The target was the CutA divalent cation tolerance homolog from Strongyloidea.

Target sequence: ITPQSAIYHLLYFLGLLAMASAARSALTAAGNIRVVYVTAPSKEVAVKIAKAVVERKVAACVNIIPGVTSVYEWQGELHEDPEVVMIIKTREALVEDLHKVVMENHTYDVPAFVSLATDAVSFPYAQWLLEQTGGAKTDTSSGQHSET

Starting nanobody, numbered sequentially along the chain: QVQLVESGGGLVQAGGSLRLSCAASGRGTSTAHKGWFRQAPGKEREFVAAISGIRGRLYYADSVKGRFTISRDNAKNTVYLQMNSLKPEDTAVYYCAAYRSRYNPLEDESKYKYWGQGTQVTVSS

Co-folded model of the target and the binder:
Amino acid sequence: ITPQSAIYHLLYFLGLLAMASAARSALTAAGNIRVVYVTAPSKEVAVKIAKAVVERKVAACVNIIPGVTSVYEWQGELHEDPEVVMIIKTREALVEDLHKVVMENHTYDVPAFVSLATDAVSFPYAQWLLEQTGGAKTDTSSGQHSET
Amino acid sequence: QVQLVESGGGLVQAGGSLRLSCAASGRGTSTAHKGWFRQAPGKEREFVAAISGIRGRLYYADSVKGRFTISRDNAKNTVYLQMNSLKPEDTAVYYCAAYRSRYNPLEDESKYKYWGQGTQVTVSS
């Protein structure tokens, strides 16, 4: 007869290890989650873009931050422009599709679009984000071209 | 030294067509935003149409939508305004203008740094 108490202690110990691992993973390694920085000329344009990317499920959330002044040189000229900043959260696999939807709805010639890797994301938020982007419409025909 | 040179203006009967050209030269002009503005006697200069420098997005004033078409030939660094179904109220001096930005608005006259000398368009009734 297998020592029932030894099996019980092993299963109990593995359960404690699983709980400790879950507690330690309150933040996840978020290698597949991206924060995308985009600028827009106004809240109205930003909301149009935000609705489009969320409705297409290529982003889970867009924060729109007003009151930004952008200072930059473009084609030899110094500019100082009022803007809004968009903080977009999505999965790595959707960044290209997100970019397409942003560009379709953007009024700028060359908007800022900067994808940032994440070090860690809280686990419940990461789960929600992946659920919100799990049904994204993508162009599945683009993967058949061989560049070689 | 940026230069913009308009051509193609003239006299035309109402309902007729004209094509304006704007030849650009100088550093940075091939990727600059380019637009057409017009000024009738006694009126303020107004936006007509524009094309963004890199993406080639097209913008039109409401008064010309469906009648005018802006286009470009990158090889010639030239922008065109095809004007169809012309009306007497289209009579004006037409100016080509340009500015360098990754942003808009392309309709904002105050952003345009470079201006041509203009070409007269007269539409007779």
């Amino acid at each position: 007869i297998t020592p029932q108490s030894a099996i019980y202690h092993l299963l109990y110990f593995l359960g404690l290890l699983a709980m400790a691992s879950a507690a330690r993973s309150a933040l996840t390694a978020a290698g597949n989650i991206r924060v995308v920085y985009v600028t827009a000329p106004s809240k109205e344009v930003a909301v149009k873009i935000a609705k489009a990317v969320v409705e297409r499920k290529v982003a889970a959330c867009v924060n729109i931050i007003p009151g930004v002044t952008s200072v930059y040189e473009w084609q030899g000229e110094l500019h100082e422009d009022p803007e809004v900043v968009m903080i977009i959260k999505t999965r790595e696999a959707l960044v290209e599709d997100l970019h397409k939807v942003v560009m379709e709805n953007h009024t700028y010639d060359v908007p800022a679009f900067v994808s940032l890797a994440t070090d860690a994301v809280s686990f419940p938020y990461a789960q929600w984000l992946l659920e919100q982007t799990g049904g994204a419409k993508t162009d599945t025909s683009s993967g058949q071209h061989s560049e070689t | 030294q940026v230069q913009l040179v308009e051509s193609g203006g003239g006299l035309v009967q109402a309902g007729g067509s004209l094509r304006l050209s704007c030849a650009a030269s100088g550093r940075g002009t091939s990727t600059a935003h380019k637009g057409w503005f017009r000024q009738a006697p006694g009126k303020e200069r107004e936006f007509v149409a524009a094309i963004s420098g890199i993406r080639g997005r097209l913008y039109y004033a409401d008064s010309v939508k469906g009648r005018f078409t802006i286009s470009r030939d990158n090889a010639k660094n030239t922008v065109y305004l095809q004007m169809n179904s012309l009306k007497p109220e289209d009579t004006a001096v037409y100016y080509c203008a340009a500015y360098r930005s990754r942003y808009n608005p392309l309709e904002d006259e105050s952003k345009y740094k470079y201006w041509g000398q203009g070409t007269q368009v007269t539409v007779s009734s």

All structures and binding outcomes described here were predicted by computation, and none was measured.

The first variant was Ser52Asp in CDR2, where the serine had formed a hydrogen bond with the target's Asp109. It came out behind the starting design in the prediction and was dropped. No reliable bound arrangement was found. The likely cause was that a small hydrogen-bond donor had given way to a carboxylate, setting two negative charges side by side.

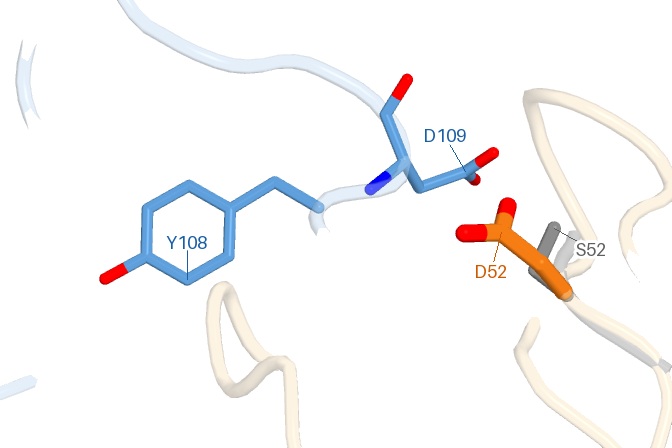
Ser52Asp near the target's Tyr108 and Asp109, with the old side chain in gray, the new one in orange and target residues in blue, as in all the close-ups. Only one of the repeated predictions is pictured each time, with dashes for its possible hydrogen bonds; the text counts only contacts that most of the models share.

Ser101Leu changed a CDR3 residue whose backbone had hydrogen-bonded to the target's Trp74. The calculation disfavored it, and the starting design remained the current lead. The variant could not be placed on the target with confidence. Leucine can make the same backbone bond, so its larger side chain may have lacked room.

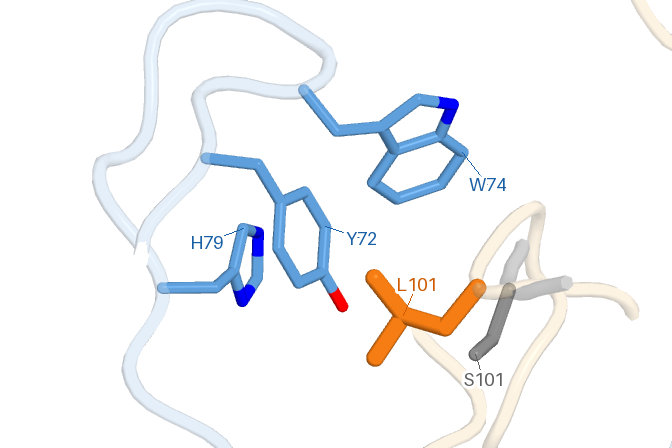
Ser101Leu beside the target's Tyr72, Trp74 and His79.

Thr29Val/Arg57Met/Tyr103Lys altered all three CDRs. Thr29 had made no consistent contact, Arg57 had hydrogen-bonded to the target backbone at Met103 and His106, and Tyr103 had rested against the target's Tyr72, Asp81 and Tyr108. This variant was predicted to strengthen binding greatly and became the current lead. Val29 still had no regular partner, while Met57 lay against the target's Tyr108 and Asp109. Lys103 kept contact with the target's Asp81 and Tyr108 and added a salt bridge to Asp81. Elsewhere, the binder's Arg102 gained a hydrogen bond to the target's Tyr72, and its Asn104 lost contact with the target's Thr107. The new charge pair was a plausible contributor, but the three substitutions were not tested separately.

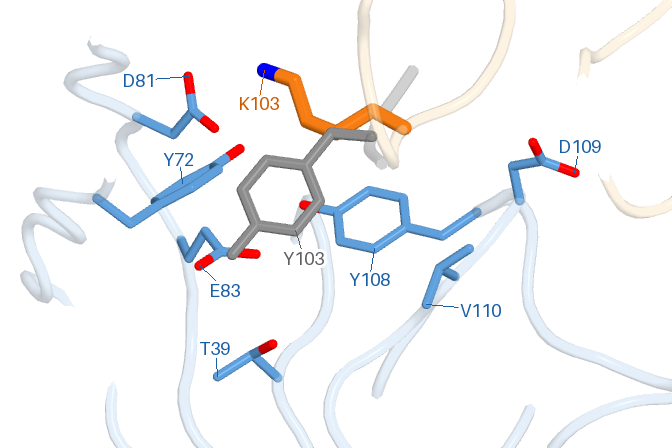
Tyr103Lys among target residues including Tyr72, Asp81, Glu83 and Tyr108.

In Gly56Arg/Ser101Ile, the CDR2 glycine had only grazed the target's Asp109, and the serine had been in marginal contact with the target's Trp74, His79 and Asp109. The pair came out far behind the current lead in the prediction and was discarded. It gave no dependable model of the complex. Isoleucine may have crowded position 101, as suspected for leucine, although Arg56 could also have contributed.

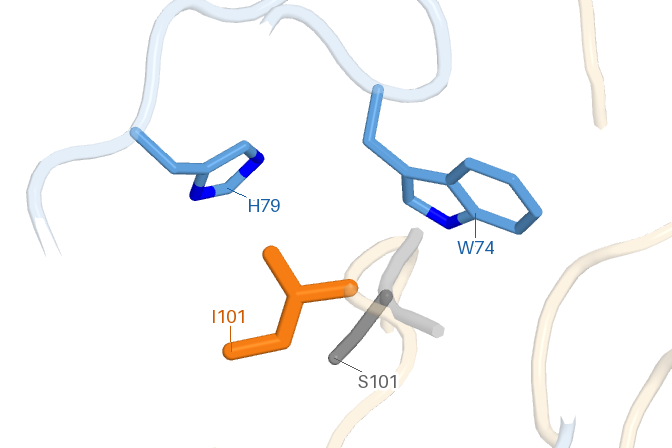
Ser101Ile next to the target's Trp74 and His79.

Lys113Pro replaced a CDR3 lysine that had formed a salt bridge with the target's Glu77. The substitution was predicted to be harmless but no real help, so the current lead kept its lysine. Pro113 made no lasting contact with the target. The bridge appeared dispensable, perhaps because the binder's Arg100 also paired with Glu77.

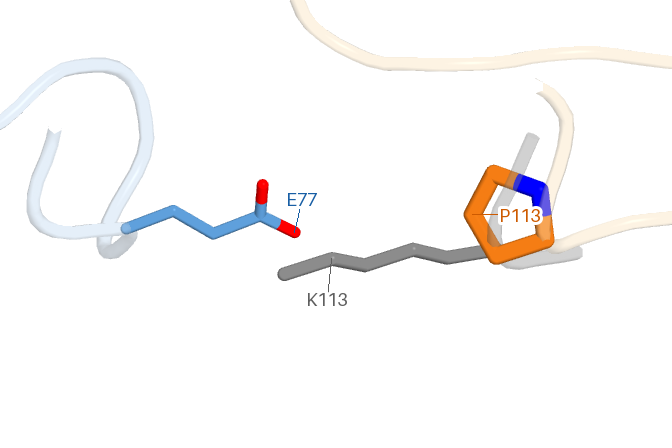
Lys113Pro and the target's Glu77.

Arg55His involved a CDR2 arginine that had hydrogen-bonded to the target backbone at Met103 and Tyr108. It had also pressed against the target's Met103 and Asp109 and bonded to Asp109 through its own backbone. The variant was predicted to weaken binding and was not kept. His55 packed and hydrogen-bonded with Asp109 alone. The binder's Thr31 gained a backbone bond to the target's Gln75, while its Ile54 came away from the target's Trp74. Histidine was probably too short to reach the backbone carbonyls that arginine had engaged.

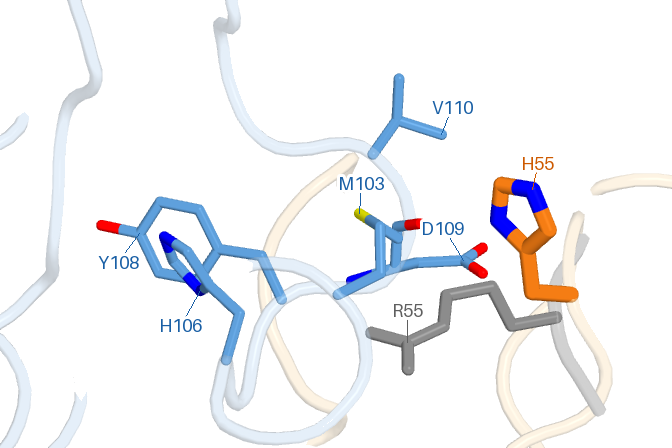
Arg55His with the target's Met103, His106, Tyr108, Asp109 and Val110.

Gly56Phe/Ser101Pro/Lys103Glu combined changes at the lightly touching Gly56 and Ser101 with one at the lysine bridged to the target's Asp81. The calculation strongly disfavored it, leaving the current lead in place. No convincing binding mode emerged. Glutamate would be expected to repel Asp81, proline lacks a backbone NH and restricts the loop, and phenylalanine adds considerable bulk. Any of these could have been responsible.

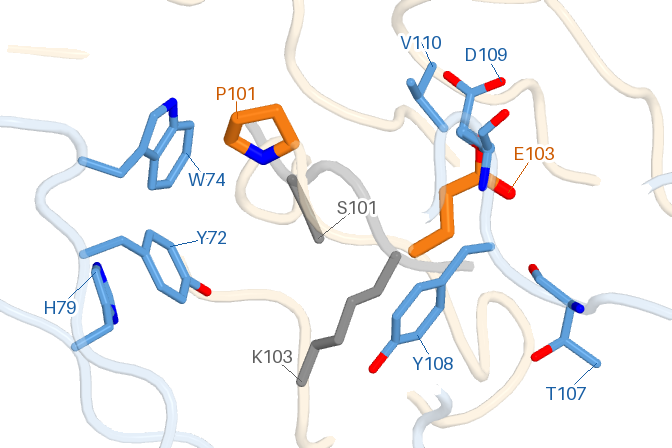
Lys103Glu and Ser101Pro near target residues including Tyr72, Trp74, His79 and Tyr108.

Tyr99Arg/Pro105Gly changed two CDR3 residues, neither of which had touched the target consistently. It came out ahead in the prediction and was carried forward as the current lead. The new residues made no regular contacts either, but other parts of the binder shifted. Thr31 and Arg100 gained backbone hydrogen bonds to the target's Gln75 and His79, respectively. The binder's Asn104 settled against the target's Pro41, and its Ile54 lost contact with the target's Trp74. The benefit was presumably indirect, through the shape or flexibility of CDR3, and could not be assigned to either substitution.

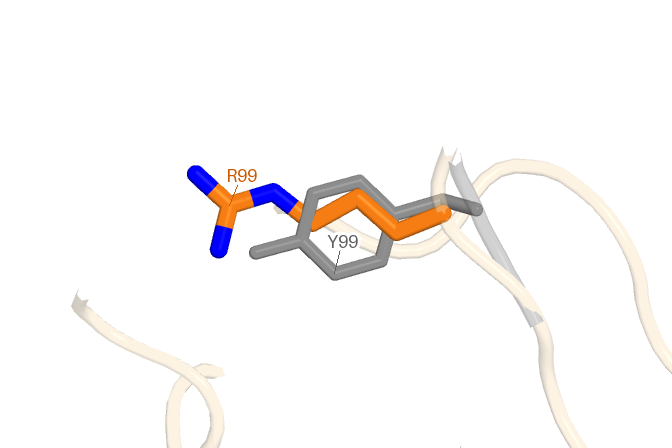
Tyr99Arg, with no target residue near enough to be drawn.

Arg55Leu/Asn104His replaced two residues facing the same target loop. Arg55 had been bonding to the target backbone at Met103, His106 and Tyr108, besides contacting Asp109. Asn104 had lain against the target's Pro41, Thr107 and Tyr108, with a hydrogen bond to Thr107. The variant was predicted to destabilize the complex severely and was set aside. Its position on the target was uncertain. A leucine side chain cannot donate hydrogen bonds, which fitted the earlier sign that arginine mattered at position 55, but the share due to His104 was unknown.

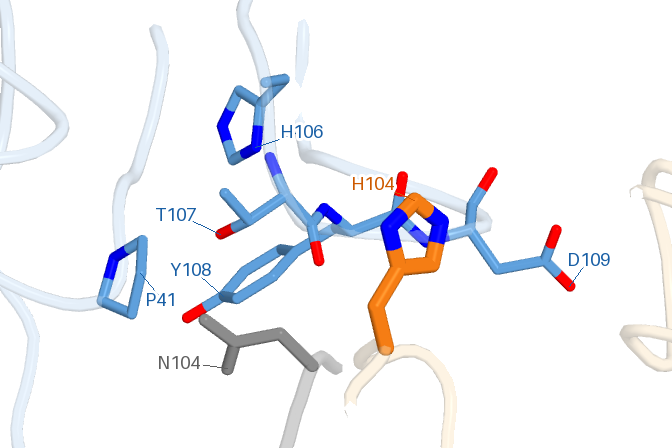
Asn104His near the target's Pro41, Thr107 and Tyr108.

Arg102Tyr/Tyr114Asp made two changes in CDR3. Arg102 had packed against the target's Tyr72, Trp74 and Val110, hydrogen-bonded to Tyr72 and formed a salt bridge with Glu83. It had also bonded to the target backbone at Asp109 and Val110. Tyr114 had hydrogen-bonded to the target's Glu77. The pair was predicted to be very harmful, and the current lead stood. The calculation produced no trustworthy complex. Tyrosine could not have supplied arginine's charge, and Asp114 may have been repelled by Glu77, so both were suspect.

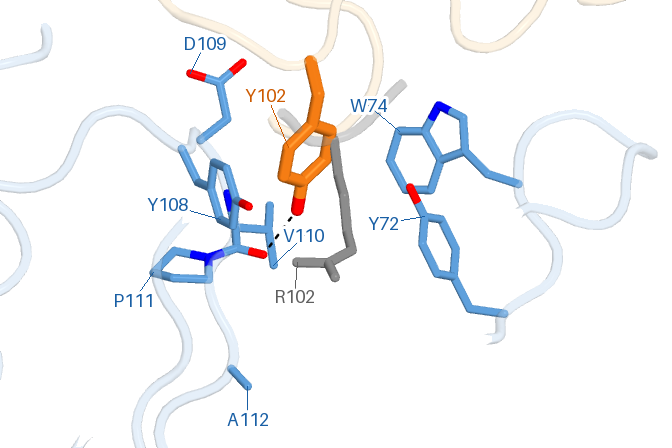
Arg102Tyr among target residues including Tyr72, Trp74, Asp109 and Val110.

Gly56Thr changed only the CDR2 glycine that had brushed the target's Asp109. It came out about level with the current lead in the prediction and was not adopted. Thr56 touched Asp109 just as lightly, and the binder's Met57 gained contact with the target's Tyr108. Position 56 apparently had room for a small side chain, though this said little about the larger arginine and phenylalanine.

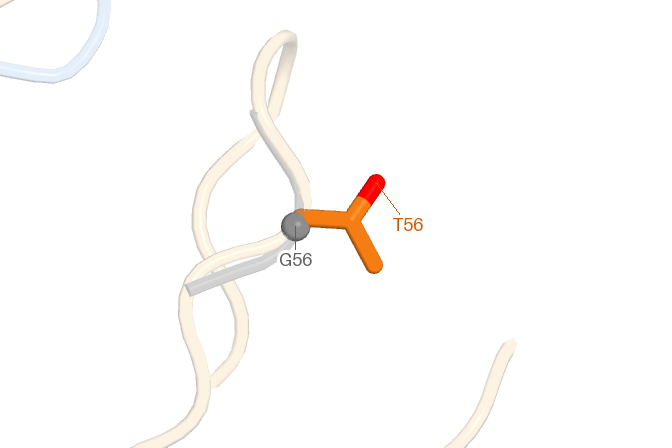
Gly56Thr, with no target residue within drawing range.

Gly28Val added a side chain in CDR1, where the glycine had made only glancing contact with the target's Gln75. The calculation favored this variant, which became the current lead. Val28 itself had no steady partner. However, the neighboring Val29 now leaned on the target's Gln75, and the binder's Arg100 hydrogen-bonded to that residue's backbone. Valine allows fewer backbone conformations than glycine and may have held CDR1 in a better shape for meeting Gln75.

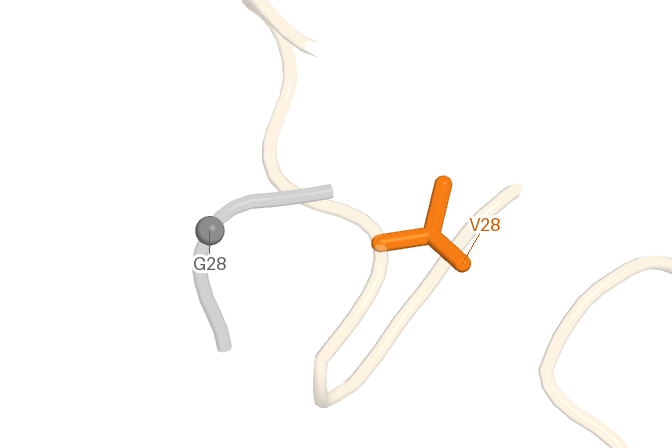
Gly28Val, with the earlier binder overlaid on the new pose and no target residue close enough to show.

Ile54Pro/Arg55Tyr altered adjacent CDR2 residues, both of which had made backbone hydrogen bonds to the target's Asp109. Ile54 had also packed against the target's Asp109 and Val110, while Arg55 had bonded to the target backbone at Met103 and Tyr108. The variant was predicted to weaken binding sharply and was rejected. No well-defined bound structure was obtained. Proline has no backbone NH to offer Asp109, and tyrosine lacks arginine's multiple donors, so either could have disrupted the loop's hold.

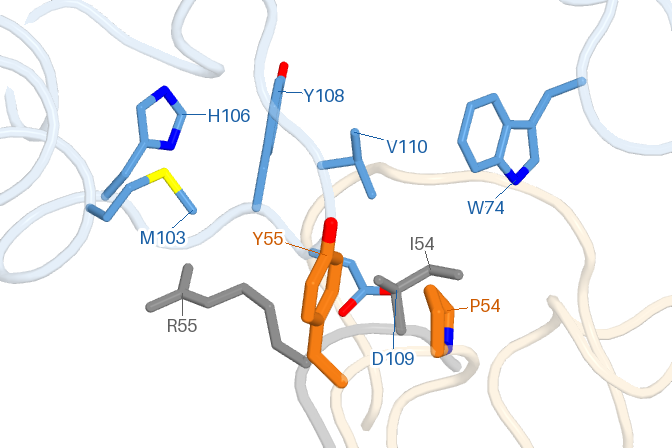
Ile54Pro and Arg55Tyr overlaid on the earlier design's pose, near target residues including Met103, Tyr108, Asp109 and Val110.

Ile54Leu/Arg55Gln/Lys103Leu changed the same two CDR2 residues at the target's Asp109, along with the lysine that had contacted the target's Asp81 and Tyr108. It fell far behind in the prediction, and the current lead was retained. The modeled placement was unreliable. Two positive charges had been removed opposite acidic target residues, which may have mattered more than the conservative change at position 54, though the effects could not be separated.

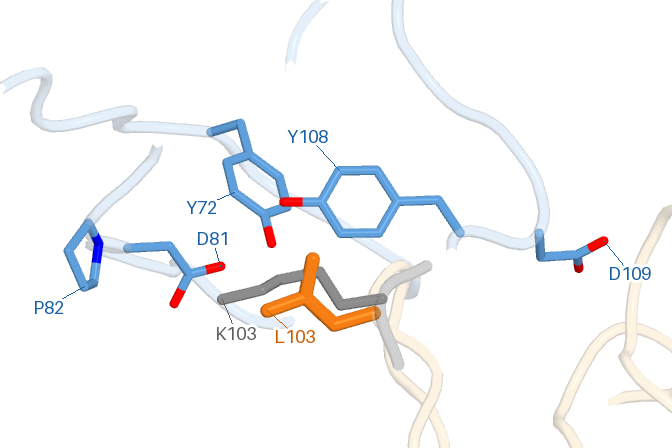
Lys103Leu beside target residues including Tyr72, Asp81 and Tyr108.

Arg102Gln changed only the arginine that had lain against the target's Tyr72, Trp74 and Val110 and paired with its Glu83. The calculation disfavored it heavily, and it was not carried forward. The variant had no credible docked position. Glutamine is polar but shorter and uncharged, so arginine's reach and charge were probably what this site needed. That reading also fitted the variant containing Tyr102.

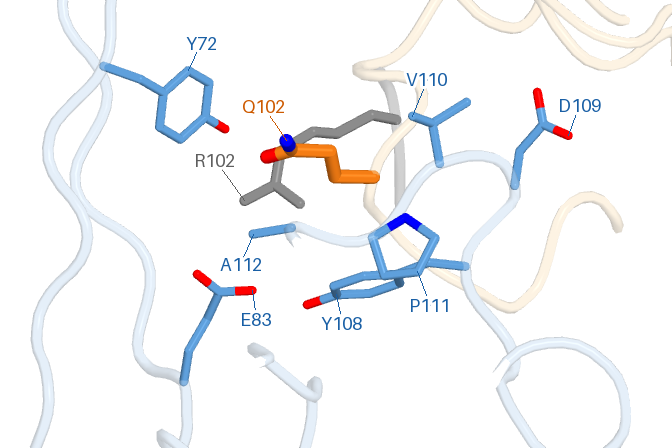
Arg102Gln among target residues including Tyr72, Glu83, Asp109 and Val110.

The best design overall was Gly28Val/Thr29Val/Arg57Met/Tyr99Arg/Tyr103Lys/Pro105Gly. It came out far ahead of the starting nanobody in the prediction, with a confidently modeled interface.

Final sequence: QVQLVESGGGLVQAGGSLRLSCAASGRVVSTAHKGWFRQAPGKEREFVAAISGIRGMLYYADSVKGRFTISRDNAKNTVYLQMNSLKPEDTAVYYCAARRSRKNGLEDESKYKYWGQGTQVTVSS

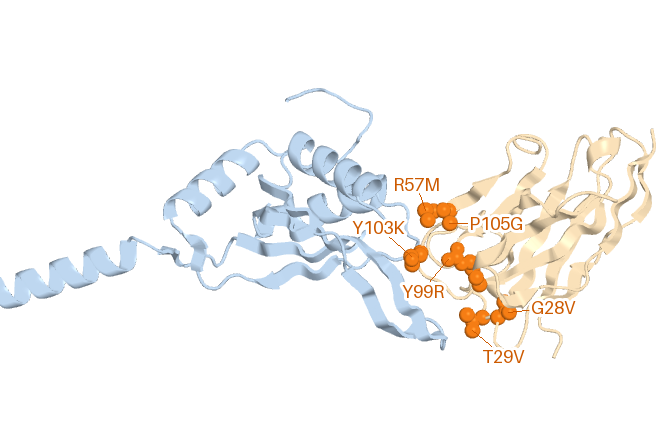
The whole final complex, with the target in pale blue, the binder in pale orange and side chains that differ from the start as orange spheres.

Taken together, the predictions favored a binder that met this acidic, aromatic surface with long, positively charged side chains and hydrogen-bond donors. In CDR2, Ser52 and the backbone of residues 53 to 55 held the target's Asp109, while Arg55 reached the target backbone at Met103 and Tyr108. In CDR3, Arg102 spanned the target's Tyr72, Trp74, Glu83 and Val110. Single substitutions supported keeping both arginines, a small neutral donor at position 52 and a small residue at position 101. The binder's Lys103 paired with the target's Asp81, and its Asn104 met the target's Thr107 and Tyr108, although neither position was tested alone.

The binder's Val29, Thr31 and Arg100 engaged the target's Gln75, and the calculation favored valine over glycine at nearby position 28, probably for loop shape. Arg100 also paired with the target's Glu77, where the bridge from Lys113 seemed optional. The predictions argued against placing an acid next to the target's Asp109, adding bulk at binder position 101, or replacing Arg55 or Arg102. With less certainty, since these came only in combinations, they also argued against acids facing the target's Asp81 or Glu77 and prolines at binder positions 54 and 101.